The starting design was a nanobody set against a TfoX/Sxy family protein from a Candidatus Dojkabacteria bacterium. All structures and binding outcomes here were computed, and none was measured.

Target: MAYNEDLVGRIRSVLSSRSGVEEKNLFGGLTFAINGNMCCSISDKTGLILRVGTEKYEEALAMPNMQPRMLGEKKMNGMVVAEPAAYASDEDLAKIVNMAADVAAALPPKEKK

Starting nanobody: QVQLVESGGGLVQAGGSLRLSCVVSGSILGSFRMGWYRQAPGKQRELVAAITSKGVTWYVDSVKGRFTISKDNAKKTVYLQMNSLKPEDTADYFCNLRLYYRRVYSVWGQGTQVTVSS

Co-folded model of the target and the binder:
């Protein structure tokens, strides 16, 4: 699955008022970071991945169409995958992306790599 | 091996209450989310309420303040208390289990009909 360019544009719109946003192309995906801290990624294998952090993790997992990020059989704590229905509307996309952006923005800035 | 059996549906007048129950049979390992979905004729199935294994809840806006999801771990049962029912709540209600053990698994019940008359 190639980049979903429509989804990328929609995420850019949600993040447009924030400072420190960077985009990084990695194998098979596009990562949005805030001040060097991963916020969300679009992966052609798993879809939209969001760093919601450990404090909001259970809240995110209670939401519709959200599931833990699985790496093999391990859950990656504080990381969720949004199924396509979770961001069908712009309102729903903004809600979940801003949840992740708030987490990333609150972390100490990372130096560039 | 995991099965979900719903009960408690029926016919009720607007403004009334019903309590749905979903009993889990079989073994549950790991963390999970249980939820109640509903599907009215000609409409897509929608999540109404959910509760995680740690007790964190979620509700769709149209039922907030009227519906309450809860669980009894000892009885392996999830409840949906539905108060102030409206005709718009008429639907088949399905219990769902999302299990996060080695893989993400989804298990569905057969459903229970709720009909709210005006």
């Amino acid at each position: 699955m190639a980049y979903n360019e429509d989804l990328v544009g929609r995420i850019r719109s949600v993040l447009s008022s924030r400072s420190g946003v960077e985009e990084k192309n990695l194998f098979g995906g596009l990562t949005f970071a805030i001040n060097g801290n991963m916020c969300c990624s679009i992966s052609d294998k798993t879809g939209l991945i969001l760093r919601v952090g450990t404090e909001k993790y259970e809240e995110a997992l209670a939401m519709p169409n959200m599931q833990p990020r699985m790496l093999g059989e391990k859950k990656m704590n504080g990381m969720v995958v949004a199924e396509p229905a979770a961001y069908a509307s712009d309102e729903d996309l903004a809600k979940i992306v801003n949840m992740a952006a708030d987490v990333a923005a609150a972390l100490p800035p990372k130096e560039k790599k | 091996q995991v099965q979900l059996v719903e009960s408690g549906g029926g016919l009720v007048q607007a403004g009334g209450s019903l309590r749905l129950s979903c009993v889990v049979s079989g073994s549950i390992l790991g963390s999970f989310r249980m939820g109640w979905y509903r599907q009215a004729p000609g409409k897509q199935r929608e999540l109404v309420a959910a509760i995680t294994s740690k007790g964190v809840t979620w509700y769709v806006d149209s039922v907030k303040g009227r519906f309450t999801i809860s669980k009894d771990n000892a009885k392996k049962t999830v409840y949906l208390q539905m108060n102030s029912l409206k005709p718009e709540d008429t639907a088949d209600y399905f219990c769902n289990l999302r299990l996060y053990y080695r893989r993400v698994y989804s298990v569905w019940g057969q459903g229970t009909q709720v009909t709210v008359s005006s």

Numbering runs sequentially along each chain, without an antibody scheme. The nanobody's CDR2 lay against the target's helical E58 and A62 and the adjoining M63 and P64, with framework L47 also on P64. CDR1 reached the target's A62, M63 and K75, while CDR3 met its Q67, P68, E73 and E83. Each step mutated the best design so far, called the parent.

## Step 1: R33Y+A50L

The binder's R33, in CDR1, rested on target A62 and hydrogen-bonded to the M63 backbone; A50, in CDR2, grazed A62. With R33Y+A50L in place, predicted binding was far weaker than the parent's. No reliable pose emerged. Tyrosine may have missed the backbone bond, or leucine crowded the helix.

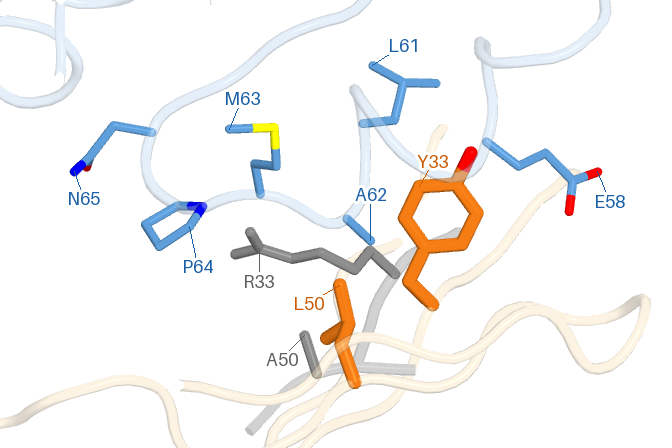
R33Y+A50L near target A62, M63 and P64, with old side chains gray, new ones orange and target residues blue. The close-ups each come from a single predicted structure, whose polar contacts are dashed; the text follows the consensus of the predictions, so the two can differ.

## Step 2: T52S+V56F

In CDR2, T52 hydrogen-bonded to target E58 and contacted A62, while V56 leaned on E58. T52S+V56F was predicted to be highly detrimental. The complex could not be placed confidently. Serine gives up a methyl group, and phenylalanine may have suited the acidic surface poorly.

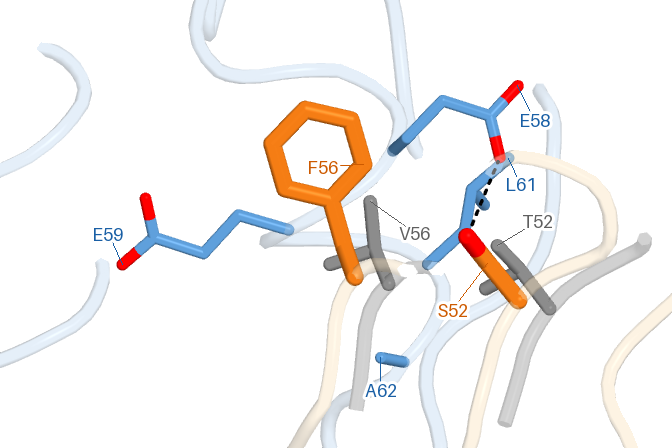
T52S+V56F beside target E58, E59 and A62.

## Step 3: R33Y+T52D+V56F+R103I

The binder's R33, T52 and V56 held the target's E58, A62 and M63, and R103 in CDR3 brushed M70. The predicted verdict was a large loss, again without a trustworthy pose. Aspartate could have repelled target E58, but R33Y and V56F had each appeared in a heavy loss already.

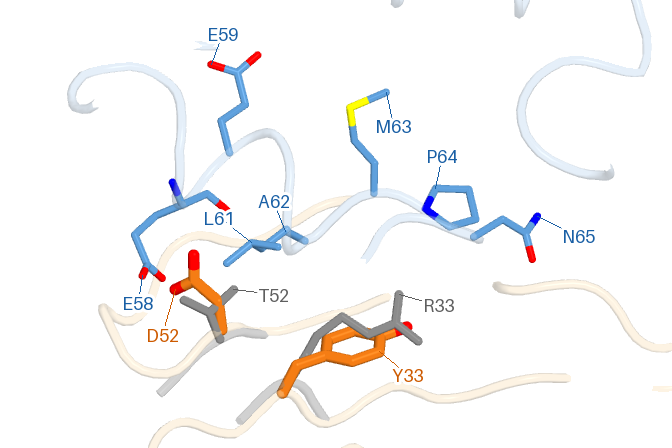
R33Y and T52D laid onto the parent's pose, near target E58, A62 and M63.

## Step 4: R98Q+Y100W

In CDR3, R98 formed a salt bridge with target E83, and Y100 lay on P68. Modelled binding was enhanced by R98Q+Y100W, which became the parent.

Q98 only skimmed target M66 and Q67, but W100 covered L61 as well as P68. The binder's R33 also gained hydrogen bonds to the L61 and M66 backbone. The broader ring plausibly filled a hydrophobic patch and settled CDR1, although neither mutation was tested alone.

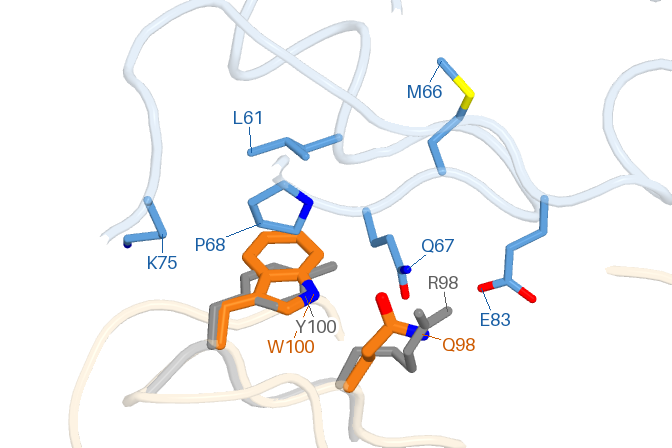
R98Q+Y100W among target L61, Q67, P68 and E83.

## Step 5: W100Y+R102N

The binder's W100 spanned target L61 and P68, and R102 was salt-bridged to E73. Once W100Y+R102N was made, the binder was expected to grip more loosely than the parent.

Y100 no longer reached target L61, N102 touched E73 without charge pairing, and the binder's R33 lost its new backbone bonds. This fitted a role for tryptophan, though the missing salt bridge could also have mattered.

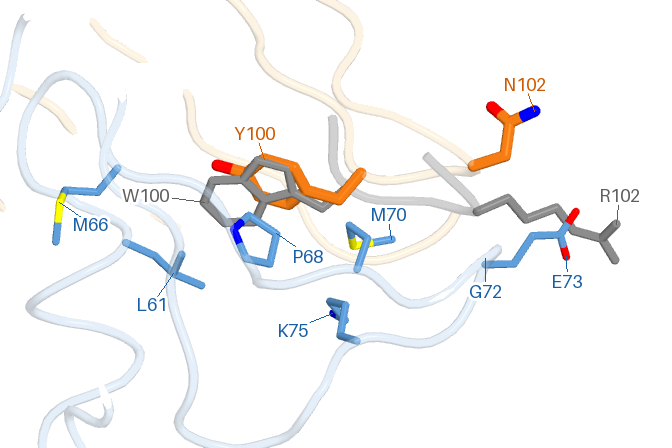
W100Y+R102N near target L61, P68 and E73.

## Step 6: F32Y+R33K+V56R+Y101E

The binder's F32 and Y101 had no stable contacts, R33 bonded to the target backbone at L61, M63 and M66, and V56 touched E58. With these mutations in place, predicted binding was stronger, and all were carried forward.

K33 kept the backbone bonds, and Y32 stayed unengaged. R56 added a salt bridge to target E59 and E101 one to target K75, which also gained a hydrogen bond from the W100 backbone. Matching charges at both ends of the site was a likely, though unisolated, cause.

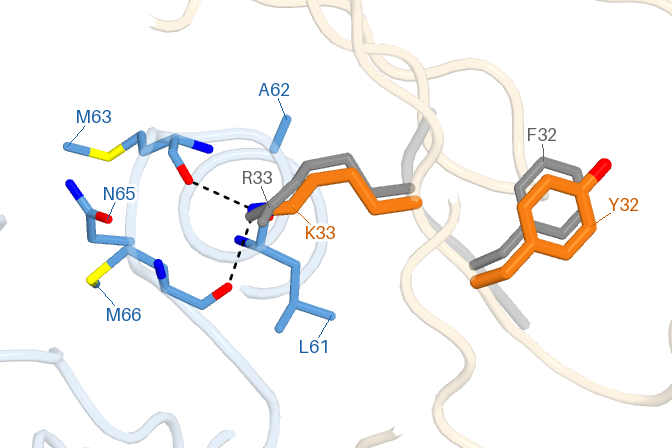
R33K and F32Y beside target L61, A62, M63 and M66.

## Step 7: T57M+W100E+E101N+R102K

In CDR2, T57 grazed target A62; in CDR3, W100, E101 and R102 engaged target L61, P68, K75 and E73. The combination was predicted to be severely detrimental and gave no dependable pose. Putting a carboxylate on the hydrophobic patch while removing K75's charge partner probably contributed.

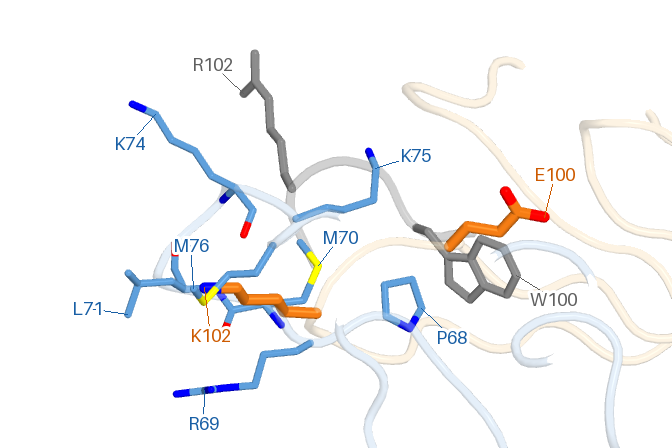
W100E and R102K laid onto the parent's pose, near target P68, M70 and K75.

## Step 8: T52I+Y105R

The binder's T52 hydrogen-bonded to target E58 and touched A62, whereas Y105 made no lasting contact. The computed verdict was a gain, and T52I+Y105R became the parent.

I52 traded the hydrogen bond for packing across target E58, L61 and A62, while R105 stayed clear of the target. Better nonpolar coverage of the helix seemed the likelier reason, though an indirect effect of R105 remained possible.

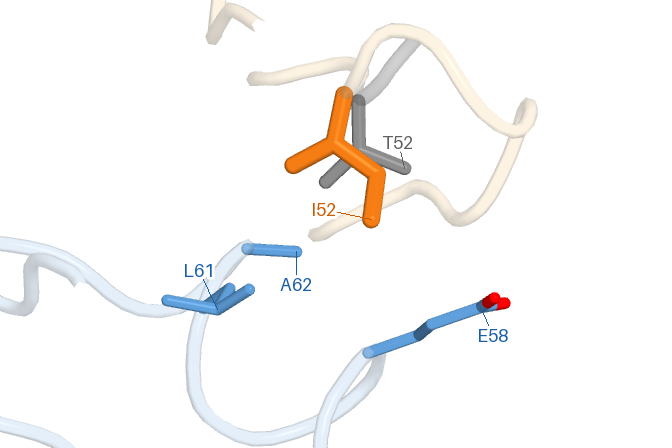
T52I against target E58, L61 and A62.

## Step 9: I52V+W58F

In CDR2, I52 covered target E58, L61 and A62, and W58 lay across A62, M63 and P64. Modelled binding was diminished by I52V+W58F. V52 fell short of target E58, while F58 kept the same neighbours. Both side chains were smaller, so presumably they buried less surface.

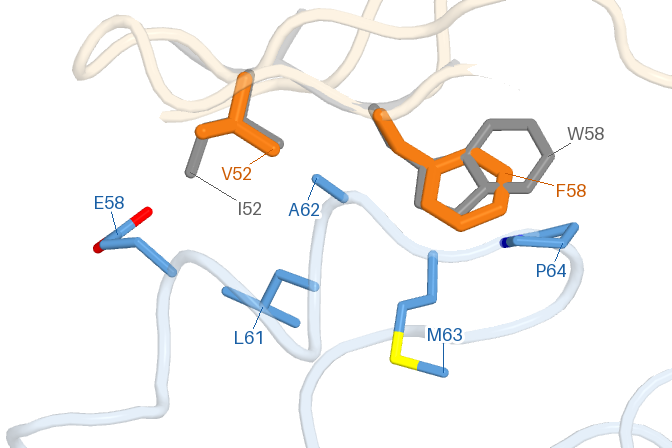
I52V+W58F along target E58, L61, A62, M63 and P64.

## Step 10: W58Y+W100N

The binder's W58 sat on target A62, M63 and P64, and W100 on L61 and P68. After W58Y+W100N, the binder was expected to hold far more loosely, and its position became uncertain. Smaller, more polar side chains probably left both nonpolar patches poorly covered.

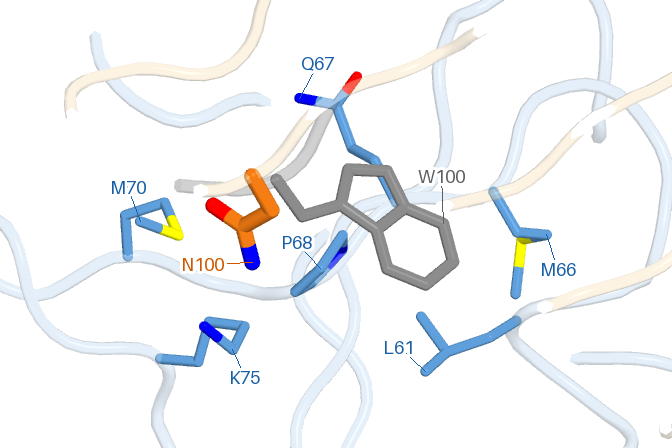
W100N laid onto the parent's pose, near target L61, P68 and K75.

## Step 11: K33R+I52T+R56V+E101Y

These mutations restored starting residues where K33 bound the target backbone, I52 covered the helix, and R56 and E101 paired with target E59 and K75. With them in place, predicted binding was weaker than the parent's.

R33 kept the backbone bonds, and T52 regained its bond to target E58 but left L61. Both salt bridges vanished, as did the W100 backbone bond to target K75. Those losses supported the readings of steps 6 and 8 without separating them.

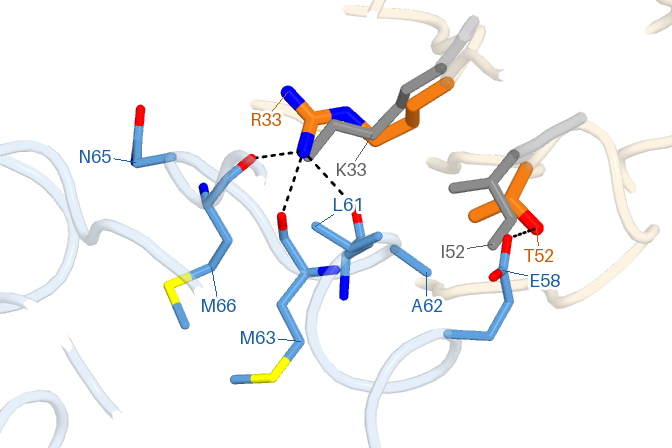
K33R and I52T near target E58, L61, A62, M63 and M66.

## Step 12: R56K+T57Q

The binder's R56 lay along target E58 and formed a salt bridge with E59, while T57 just reached A62. R56K+T57Q was predicted to be about neutral, and the parent stayed.

K56 touched both target glutamates without the salt bridge, and Q57 remained peripheral. A long, positive side chain near this acidic pair may therefore have mattered more than the particular bridge.

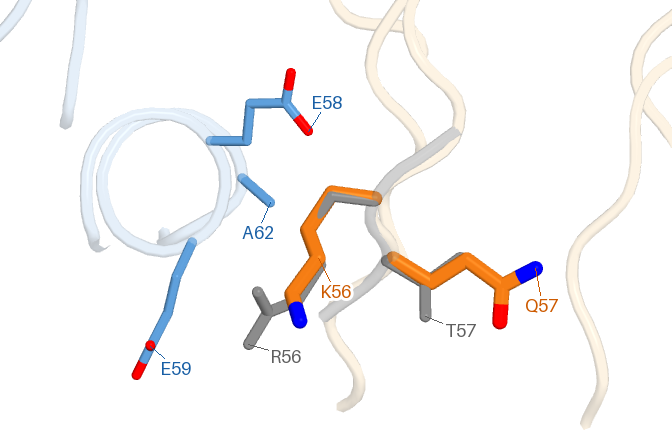
R56K+T57Q beside target E58, E59 and A62.

## Step 13: K33R+W100F

The binder's K33 bonded to the target backbone, and W100 covered L61 and P68 while its backbone bonded to K75. The computed verdict was a large loss.

R33 preserved its contacts. F100 touched target L61, Q67 and P68 but lacked the K75 bond, and the binder's R102 left E73. The smaller ring may have reseated CDR3, though K33R could have shared responsibility.

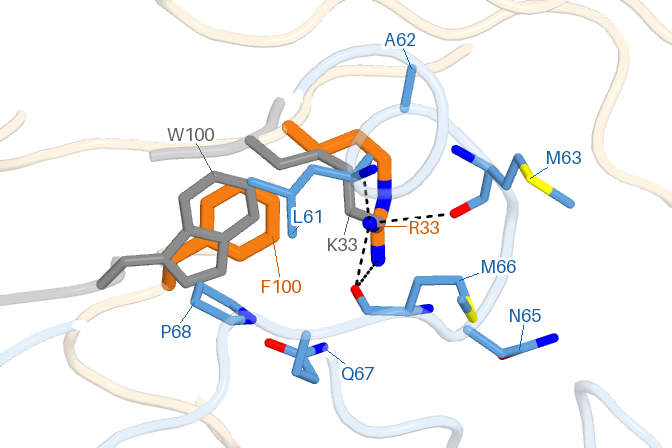
K33R+W100F among target L61, M63, M66, Q67 and P68.

## Step 14: S31T+I52K+R56A+R102H

In CDR1, S31 by now only brushed target K75. The binder's I52 and R56 covered the helix, and R102 rested on target E73. Modelled binding was sharply diminished.

T31 changed little, K52 formed a salt bridge with target E58, and H102 hydrogen-bonded to E73, but A56 lost E59. The new polar contacts apparently could not offset that loss, or the cost of placing lysine against target L61 and A62.

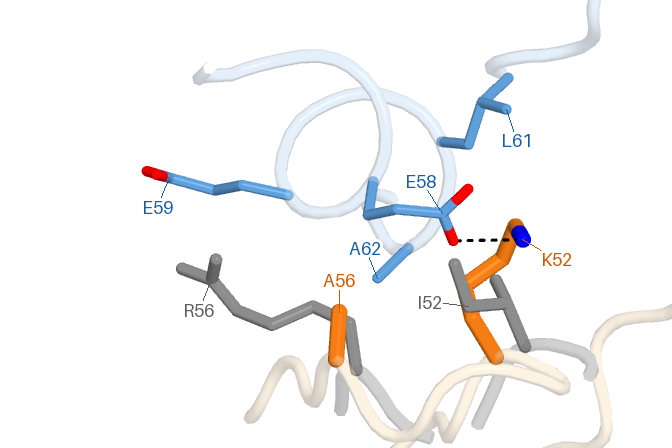
I52K and R56A against target E58, E59, L61 and A62.

## Step 15: I52L+R56D+R102A+V104T

The binder's I52 and R56 lay on the target helix, R102 on target E73, and V104 on Q67. With these mutations made, the expected grip was much looser.

L52 kept its partners and T104 added a hydrogen bond to target Q67. However, D56 put a negative charge beside target E58, A102 scarcely reached E73, and the binder's W100 and E101 lost their bonds to K75. Repulsion and a loosened CDR3 were both plausible causes.

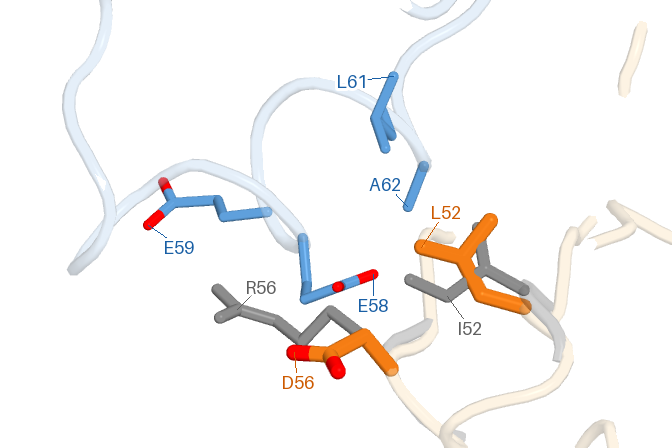
I52L and R56D beside target E58, E59, L61 and A62.

## Step 16: T57I+W58F

The binder's T57 skimmed target A62, and W58 covered A62, M63 and P64. With T57I+W58F in place, predicted binding was far weaker. Both new residues kept the same partners, so the contacts did not explain the drop. W58F had also figured in the milder loss of step 9, hinting that the larger ring mattered.

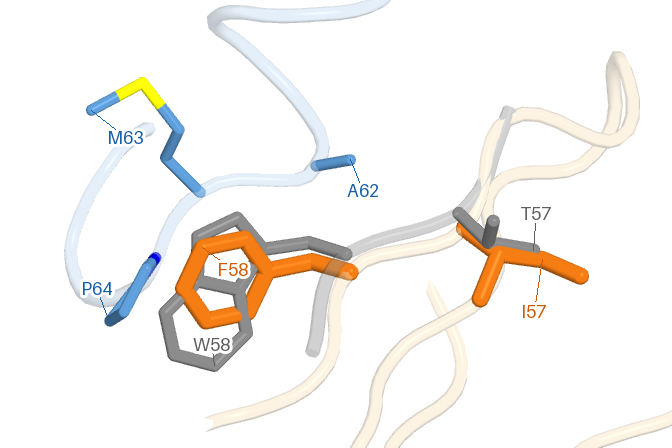
T57I+W58F near target A62, M63 and P64.

## Step 17: S31T+V104Y

The binder's S31 lightly touched target K75, and V104 sat against Q67. S31T+V104Y was predicted to be detrimental. T31 made fuller contact with target K75, and Y104 stayed on Q67. The contacts offered no clear reason, although tyrosine's bulk found no new partner.

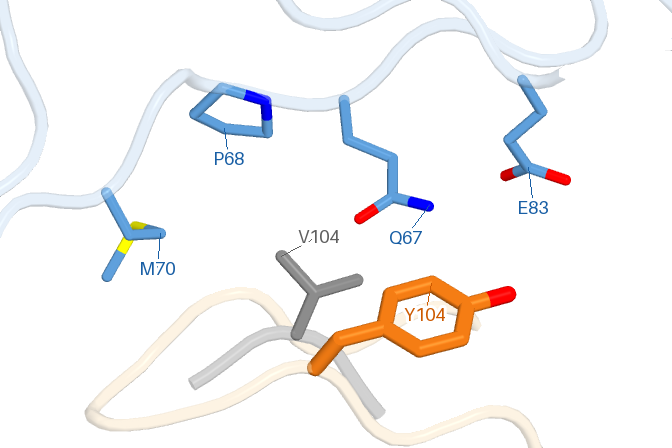
V104Y near target Q67, P68, M70 and E83.

## Step 18: S31A+R56N+Q98R+R102G

The binder's S31 grazed target K75, and Q98 grazed M66, Q67 and E83; R56 paired with E59, and R102 lay on E73. The computed verdict was a large loss.

R98 recovered its salt bridge to target E83, but N56 lost E59, and A31 and G102 made no stable contact. The binder's W100 left target L61, P68 and K75, while Y32 moved onto L61, Q67 and P68. This suggested a rearrangement that the recovered bridge could not pay for.

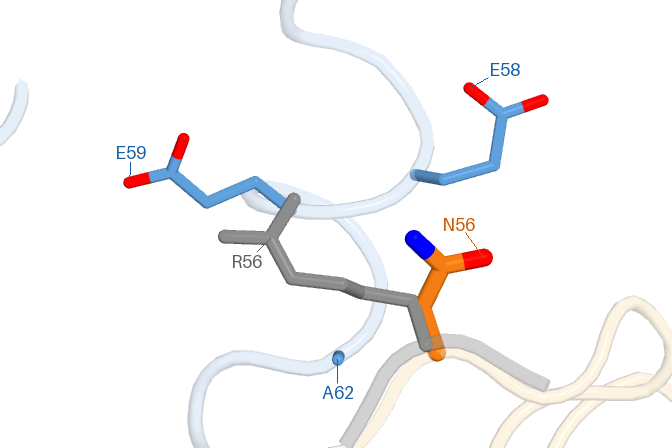
R56N beside target E58, E59 and A62.

## The resulting design

The best design was the parent made in step 8, carrying F32Y+R33K+T52I+V56R+R98Q+Y100W+Y101E+Y105R. It had a confidently modelled interface and was predicted to bind far better than the start.

Final nanobody: QVQLVESGGGLVQAGGSLRLSCVVSGSILGSYKMGWYRQAPGKQRELVAAIISKGRTWYVDSVKGRFTISKDNAKKTVYLQMNSLKPEDTADYFCNLQLWERRVRSVWGQGTQVTVSS

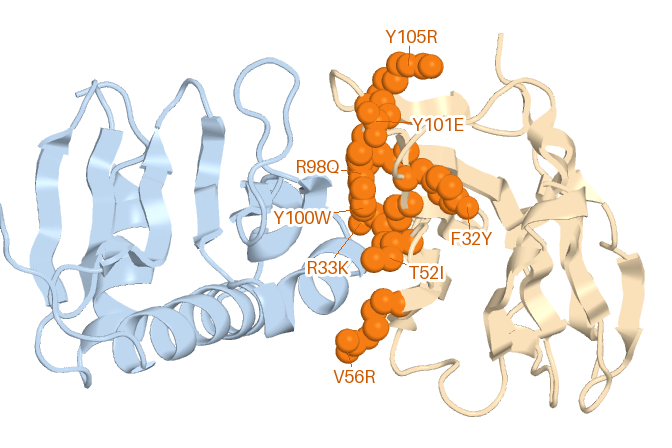
The whole final complex, with the target pale blue, the binder pale orange and side chains differing from the start as orange spheres.

## What the target wanted

The predictions favored a nonpolar core: binder I52 on target L61 and A62, W58 on A62, M63 and P64, and W100 on L61 and P68. Beside it, they favored a positive hydrogen-bond donor at binder position 33, lysine in the best design, facing the target backbone at L61, M63 and M66.

Around the edge, they favored arginine or lysine at binder position 56 by target E58 and E59, and glutamate at 101 by target K75. Binder R102 on target E73 and compact V104 on Q67 completed the interface, while the salt bridge to target E83 appeared dispensable.

The changes to avoid, on these predictions, were replacing either tryptophan, tyrosine at binder position 33, an acid at 56, and a smaller or charged residue at 52. Because mutations always came in groups, each preference was an inference from the pattern across steps.